# A helical minibinder against a NETI motif-containing protein

The target is a NETI motif-containing protein from Bacillota, or possibly one domain of it: MKKKQRFEVKDDETIDECLQRMQQLGYQPIKRMEKPVFTEVKGKDPVWKKQQIMFEGILIESQQEKS

The starting design is a minibinder of 94 residues: SEDDEEIYRRTLRRLDYIVRRYRDDPWKILNAMLRLLMRVLRNPGASKRTLRRIIKRFRKVLRRLRKENDDEELQEVIEESERFLRRILRRLAQ

This is the structural model for those sequences.
């Protein structure tokens, strides 16, 4: 298991649900990032989609199933 | 035009501020740059020439971010940003 891992908030998931998913995998959030998403819309003004929220998580030693 | 050069100078001042203010967070630099770009593209006082000048400066910042950061996901988003800017430049050349 990676000590640090990134998790994107899915389209069908809330921020809280993403954090719960991280916790279930043994990760604690240490950093929140926002990833810009670019869109192409012909014949219209550019549409900025929502920024993709991501969390960086660190694996907690007590939740690692080794030793 | 009347406000064209001032739009350029103001945009560059804002870009410099963004780079300094968020120097430790390249994701914030990218997001702030994108917001600034969208505002300038919607400004009716900005000529195509000025927009091209601004975009070239944005590309310079993107190249610097690419060199200074090892983050693979950030590198992918920078490449997407560069492709987006190239597309805008091609449209402005017509």

The site spans several target strands and nearby loop residues. One end is charged, with Arg6, Glu8 and Lys35 alongside Met33 and Met54. Elsewhere, Pro36, Phe38 and Trp48 offer nonpolar rings, while Glu34, Glu40 and Gln51 supply polar groups.

The starting binder meets this surface mainly with two helices. Helix 2 presents Trp27, Asn31, Leu34, Arg35 and Met38, and helix 4 presents Glu73, Val77, Glu80, Ser81, Phe84 and Arg87. Asp71, in a binder loop, forms a salt bridge with target Arg6.

All structures and binding outcomes here are computed, and none has been tested by experiment. Each trial mutates the best design so far and is compared with it.

## Trial 1: Glu73Ser and Glu80Asp

Both mutations shorten acidic side chains on helix 4. Binder Glu73 forms salt bridges with target Arg6 and Lys35, packs against Lys35 and Met54, and lies near the like charge of Glu8. Binder Glu80 rests against target Phe38.

The modelled interaction gets weaker, and the starting design stays. The variant has no reliable placement on the target, so its contacts cannot be read. Serine may be too short to reach the partners of Glu73, but the change at position 80 could also contribute.

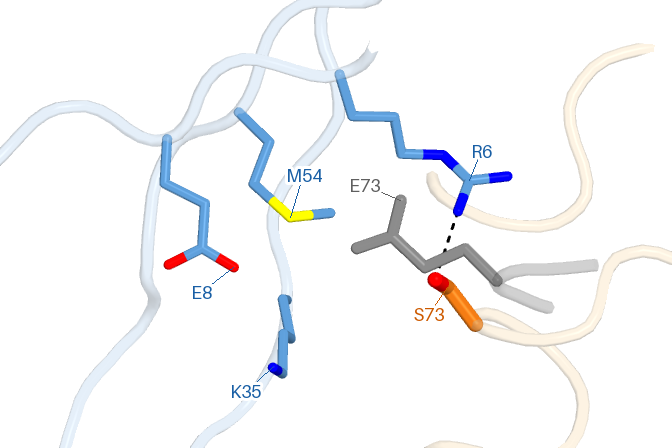
Glu73Ser near target Arg6, Glu8, Lys35 and Met54, with the old side chain in gray, the new one in orange and target residues in blue. Each close-up shows one of several predicted models, with close polar atoms joined by dashes; the text follows the consensus of the predictions, so the two can differ.

## Trial 2: Arg83Tyr

Binder Arg83, on helix 4, has no lasting contact with the target. The mutation exchanges its flexible, charged chain for an aromatic ring.

Computed binding goes up, and Tyr83 is carried forward. The tyrosine packs against Pro46 in a target loop. Aromatic rings pair well with the ring of proline, so the gain probably comes from giving an idle position a surface to cover.

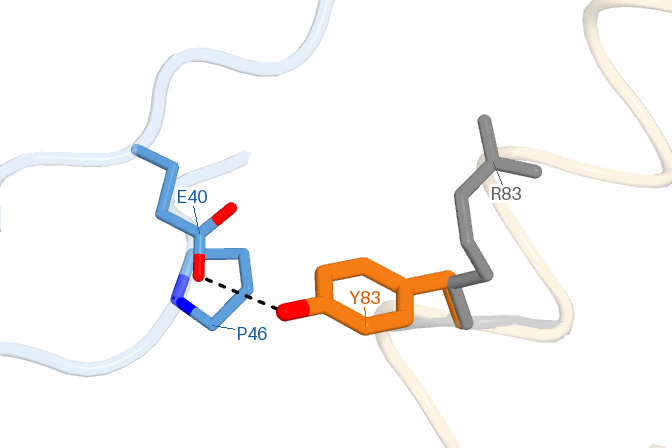
Arg83Tyr near target Glu40 and Pro46, with the old binder superimposed on the new pose.

## Trial 3: Met38Leu and Glu73Ala

Binder Met38, on helix 2, lies against target Trp48. Binder Glu73 pairs with target Arg6 and Lys35, close to Glu8.

The combination is predicted to be very harmful and is discarded. Again the binder finds no dependable pose. Alanine removes all polar bonding at position 73, and branched leucine may fit the tryptophan less well than flexible methionine. Either could be responsible.

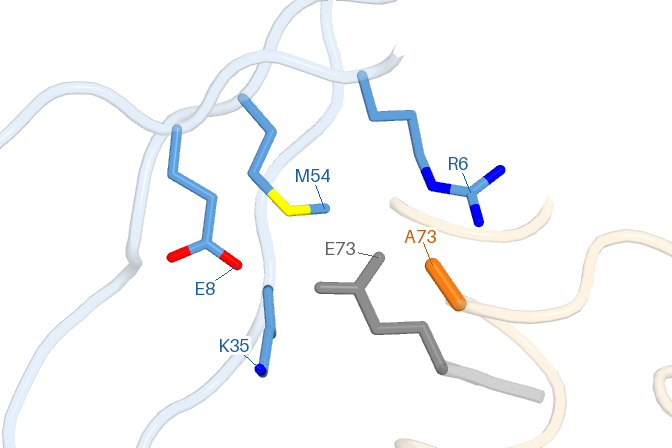
Glu73Ala with target Arg6, Glu8, Lys35 and Met54.

## Trial 4: Tyr83Val and Phe84Leu

Neighbouring aromatic residues on helix 4 become smaller aliphatic ones. Binder Tyr83 covers target Pro46, and binder Phe84 touches both Phe38 and Pro46.

Computed binding goes down, so both rings stay. Val83 makes no steady contact, while Leu84 keeps the partners of the phenylalanine. Binder Ser81 loses target Phe38, and binder Asn31 gains packing against Gln51. Less nonpolar coverage is a plausible cause, though the loss cannot be divided between the mutations.

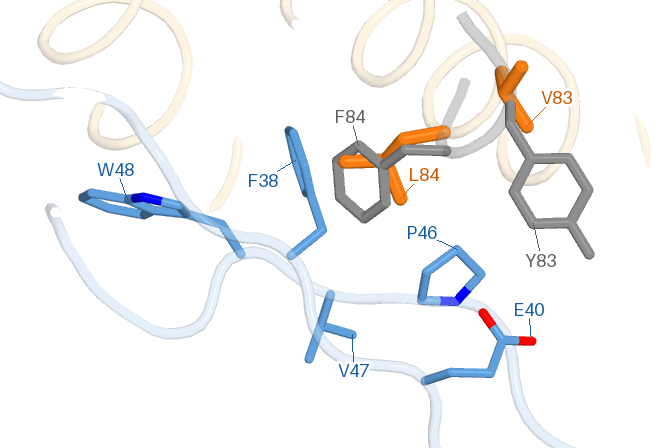
Phe84Leu and Tyr83Val with target Phe38, Glu40, Pro46, Val47 and Trp48.

## Trial 5: Asn31Tyr and Arg35Phe

These positions lie one turn apart on helix 2. Binder Asn31 hydrogen bonds to the backbone of target Glu34, and binder Arg35 leans on target Trp48.

The modelled interaction is about as strong as before, and the pair is not adopted. Tyr31 packs against target Trp48 and Gln51 but lacks the backbone bond. Phe35 only grazes Trp48, and binder Trp27 loses its contact with Pro36. The new packing may simply offset what is given up.

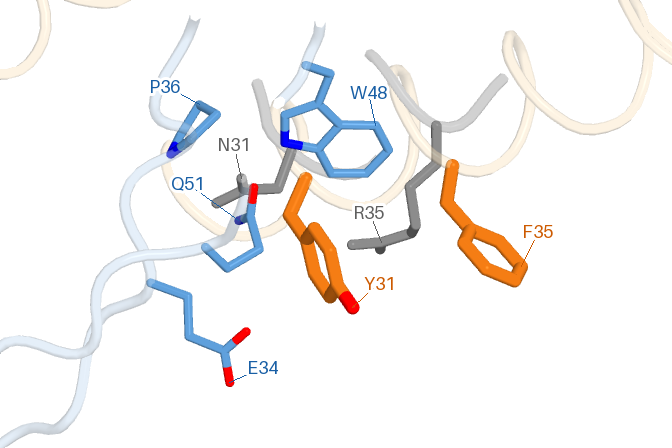
Asn31Tyr and Arg35Phe with target Glu34, Pro36, Trp48 and Gln51.

## Trial 6: Arg35Lys and Tyr83Glu

Binder Arg35 packs against target Trp48, and binder Tyr83 against target Pro46. One mutation preserves a positive charge, while the other replaces a ring with an acid.

Together they weaken the modelled interaction and are dropped. Lys35 of the binder still reaches Trp48, but Glu83 has no stable partner. The lost proline contact is the likelier cause, consistent with trial 2, although the lysine is not tested alone.

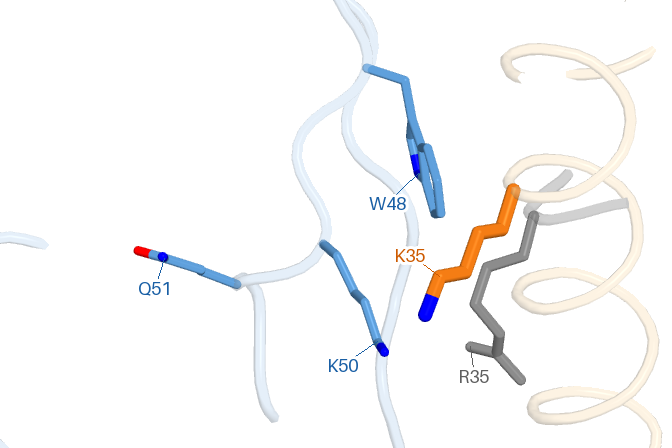
Arg35Lys with target Trp48, Lys50 and Gln51.

## Trial 7: Arg35Asp

Binder Arg35, lying against target Trp48, is shortened and its charge reversed.

This mutation is predicted to be harmful, and arginine remains. Asp35 still touches Trp48, so the contacts alone do not explain the decline. Aspartate offers little surface to an indole ring and is a poor helix former, either of which might matter.

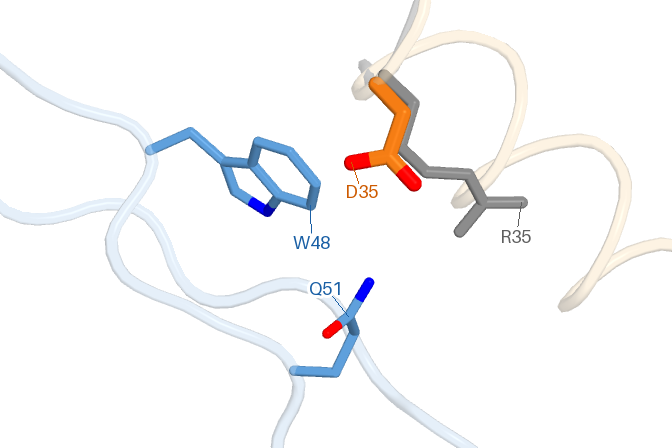
Arg35Asp with target Trp48 and Gln51.

## Trial 8: Leu34Ile and Arg59Ile

Binder Leu34, on helix 2, sits against target Pro36, Phe38 and Trp48. Binder Arg59, on helix 3, has no regular contact with the target.

The modelled interaction gets stronger, and both isoleucines join the best design so far. Ile34 touches Pro36 and Trp48 but no longer Phe38, and Ile59 stays off the interface. Binder Asn31 gains packing against target Glu34 and Gln51, while binder Trp27 loses Pro36 and Glu73 stops packing against Lys35. Helix 2 may settle a little differently, but these mixed changes give no clear explanation, and neither mutation can be credited alone.

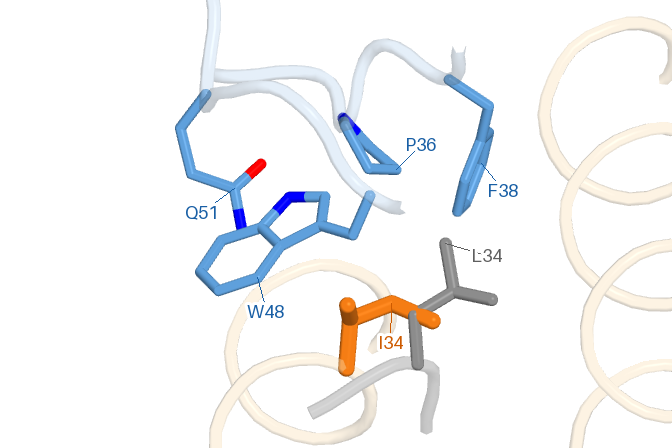
Leu34Ile with target Pro36, Phe38, Trp48 and Gln51.

## Trial 9: Tyr83Phe and Arg87Tyr

Binder Tyr83 rests on target Pro46. One turn further along helix 4, Arg87 now packs against target Asp45 and Pro46 and forms a salt bridge with Asp45.

Computed binding falls sharply, and neither mutation is kept. Phe83 still covers Pro46, and Tyr87 retains the packing of the arginine, with a hydrogen bond to Asp45 in place of the salt bridge. The acidic loop probably prefers a positive partner, though a role for the missing hydroxyl at position 83 cannot be excluded.

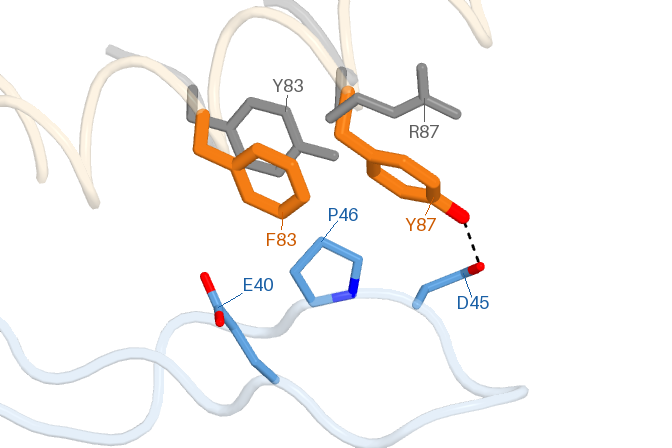
Arg87Tyr and Tyr83Phe with target Glu40, Asp45 and Pro46.

## Trial 10: Glu73Met

Binder Glu73 bridges to target Arg6 and Lys35 while sitting near Glu8. Methionine has a similar reach but is nonpolar.

The modelled interaction weakens, so glutamate stays. Met73 packs against target Arg6 and Met54 without forming polar bonds. Removing the repulsion from Glu8 and adding packing apparently cannot make up for leaving this charged patch without a polar partner.

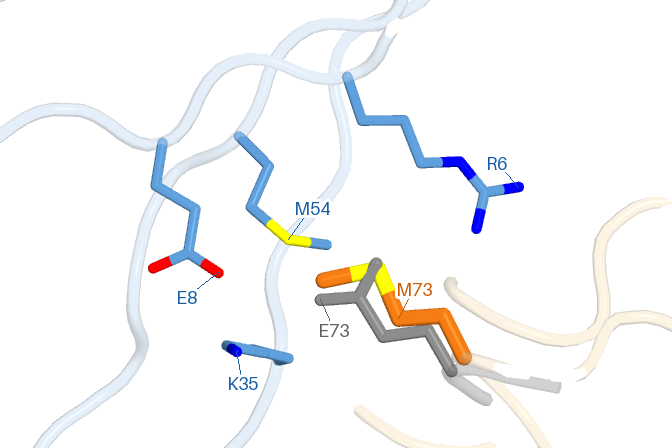
Glu73Met with target Arg6, Glu8, Lys35 and Met54.

## Trial 11: Glu73Asp

The same binder glutamate, paired with target Arg6 and Lys35, now keeps its charge and loses one methylene group.

The change is predicted to be severely harmful and is set aside. Asp73 forms salt bridges with target Arg6 and Lys31, packs against Met33 and comes near the like charge of Glu56. Helix 2 is disturbed too: binder Trp27 moves from target Lys35 to Lys31, Leu30 loses Pro36, and Asn31 loses its bond to the Glu34 backbone. The shorter acid seems to find partners only by shifting the whole binder, suggesting that charge without reach is not enough.

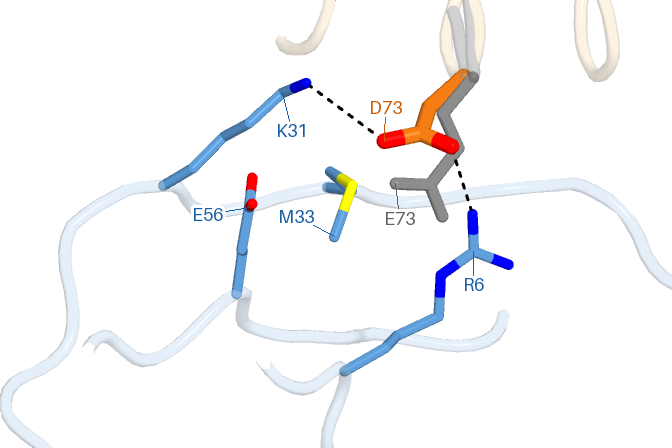
Glu73Asp with target Arg6, Lys31, Met33 and Glu56, the old binder superimposed on the new pose.

## Trial 12: Lys56Arg and Glu73Gln

Binder Lys56, on helix 3, makes no persistent target contact. Binder Glu73, attracted by target Arg6 and Lys35 but close to Glu8, becomes an amide of the same length.

This pair is predicted to be helpful, and both mutations are carried forward. Arg56 remains away from the target. Gln73 hydrogen bonds to both Arg6 and Glu8 and packs against Met54. An amide can donate and accept hydrogen bonds, which suits a patch bearing both charges. That is a plausible source of the gain, but an indirect effect of Arg56 is possible.

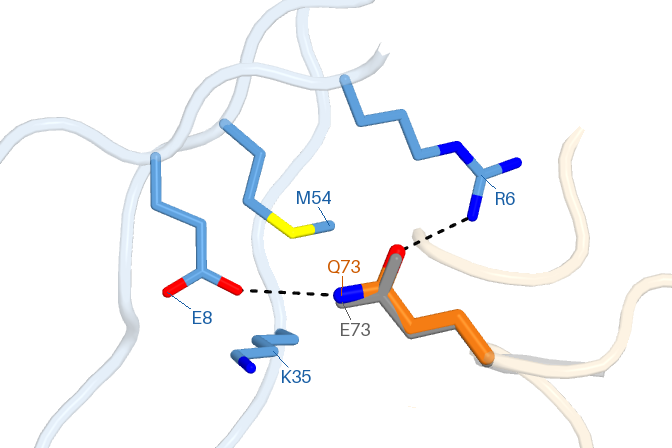
Glu73Gln with target Arg6, Glu8, Lys35 and Met54.

## Trial 13: Asp71Ser and Phe84Ile

Binder Asp71 reaches from its loop to form a salt bridge with target Arg6. Binder Phe84 now nestles among target Phe38, Pro46, Val47 and Trp48.

The modelled interaction gets much weaker, and the best design so far stands. Ser71 has no steady contact, and Ile84 touches only Phe38 and Pro46. Binder Gln73 loses its hydrogen bonds, and Trp27 shifts from target Lys35 to Glu34. New salt bridges, from binder Glu80 to Lys35 and Arg87 to Glu40, do not compensate. Both ends of the interface appear to loosen, so neither mutation can be singled out.

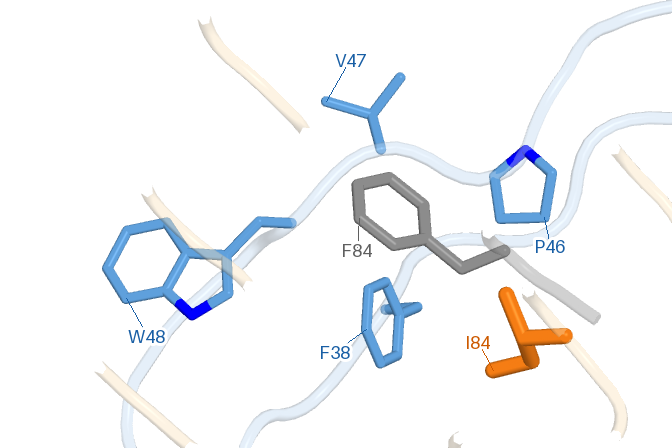
Phe84Ile with target Phe38, Pro46, Val47 and Trp48.

## Trial 14: Asn31Ser

Binder Asn31 packs against target Glu34 and Gln51, hydrogen bonding to the backbone of the first and also to the second. Serine is smaller but still polar.

Computed binding rises, and Ser31 is retained. It packs against Glu34 and has a backbone hydrogen bond with Gln51. Binder Asp25 gains a salt bridge with target Lys31 and Trp27 reaches Arg6, while Ile34 leaves Trp48. The smaller residue may let the start of helix 2 sit more favorably against the strands.

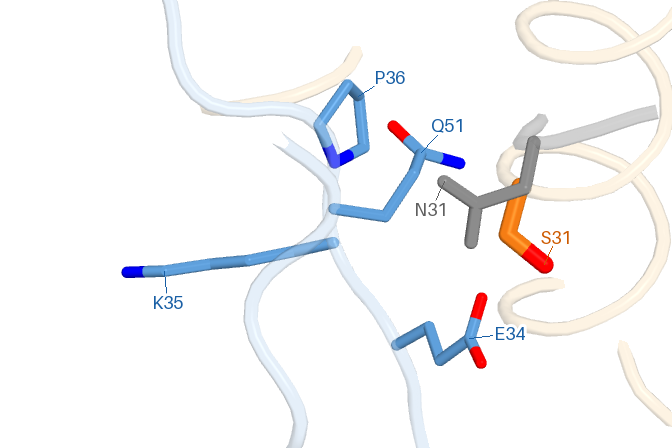
Asn31Ser with target Glu34, Lys35, Pro36 and Gln51.

## Trial 15: Val77Ala and Ile88Leu

On helix 4, binder Val77 packs against target Lys35 and Pro36, whereas Ile88 has no consistent target contact.

The mutations are predicted to be harmless but bring no clear gain, and they are not kept. Ala77 touches only Lys35, and Leu88 stays off the interface. Binder Phe84 loses target Trp48, while Arg91 gains packing against Asp45. In this combination, at least, the full bulk of valine seems dispensable.

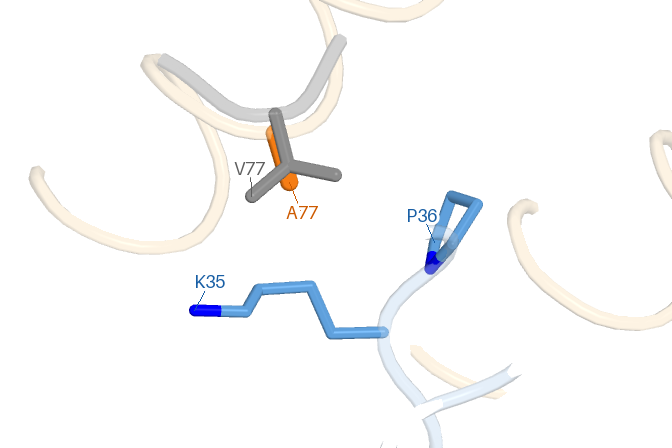
Val77Ala with target Lys35 and Pro36.

## Trial 16: Arg35Glu and Gln73Glu

Binder Arg35 now forms a salt bridge with target Glu34 and packs against Gln51. Binder Gln73 hydrogen bonds to target Arg6.

Computed binding is essentially unchanged, and the best design so far is left as it is. Glu35 keeps the Gln51 contact but faces the like charge of Glu34. Glu73 restores the salt bridges to target Arg6 and Lys35, along with the proximity to Glu8, and binder Ile34 regains Trp48. Gains and losses may cancel. The result cautions against treating either a positive charge at 35 or a neutral residue at 73 as essential.

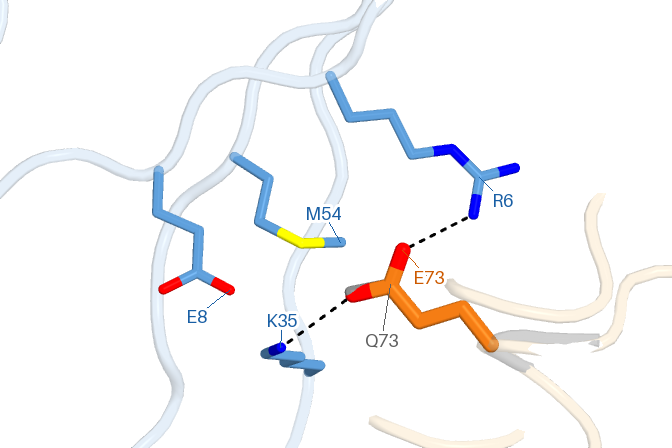
Gln73Glu with target Arg6, Glu8, Lys35 and Met54.

## The final design

The best design overall comes from trial 14: SEDDEEIYRRTLRRLDYIVRRYRDDPWKILSAMIRLLMRVLRNPGASKRTLRRIIRRFIKVLRRLRKENDDEQLQEVIEESEYFLRRILRRLAQ

It carries Asn31Ser, Leu34Ile, Lys56Arg, Arg59Ile, Glu73Gln and Arg83Tyr. Its predicted binding is far stronger than that of the starting design, and its interface is modelled with confidence.

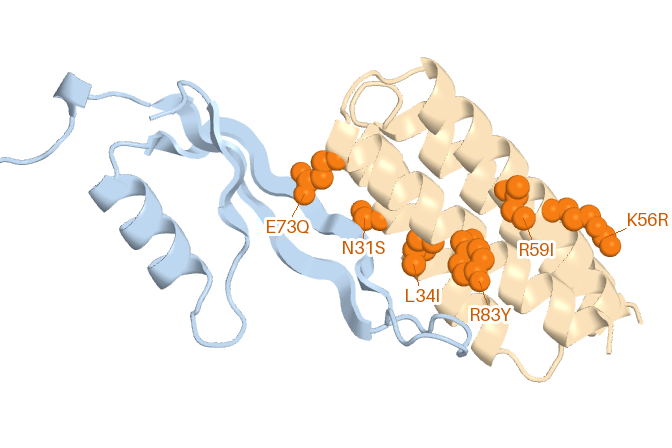
The final complex, with the target in pale blue, the binder in pale orange and the side chains that differ from the start as orange spheres.

## What this target wants from a binder

At the charged end of the site, the predictions favor a polar side chain with the reach of glutamine or glutamate at binder position 73, facing target Arg6. Aspartate and methionine each lower computed binding, as do the pairs containing serine or alanine. Binder Asp71 and Asp25 add salt bridges to target Arg6 and Lys31, and Trp27 covers Arg6, Met33, Lys35 and Met54.

In the middle, the models favor a small serine at binder position 31, beside target Glu34 and Gln51. Binder Leu30, Ile34 and Val77 supply nonpolar packing around Pro36, and Met38 meets Trp48. Position 35 accepts several larger side chains in combination with other mutations, but aspartate is best avoided.

At the target loop, the predictions favor aromatic rings backed by positive charge: binder Tyr83 on Pro46, Phe84 among Phe38, Pro46, Val47 and Trp48, and Arg87 and Arg91 paired with Asp45. Every variant that gives up a ring at 83 or 84, or the charge at 87, has weaker computed binding, although each carries a second mutation that may share the responsibility.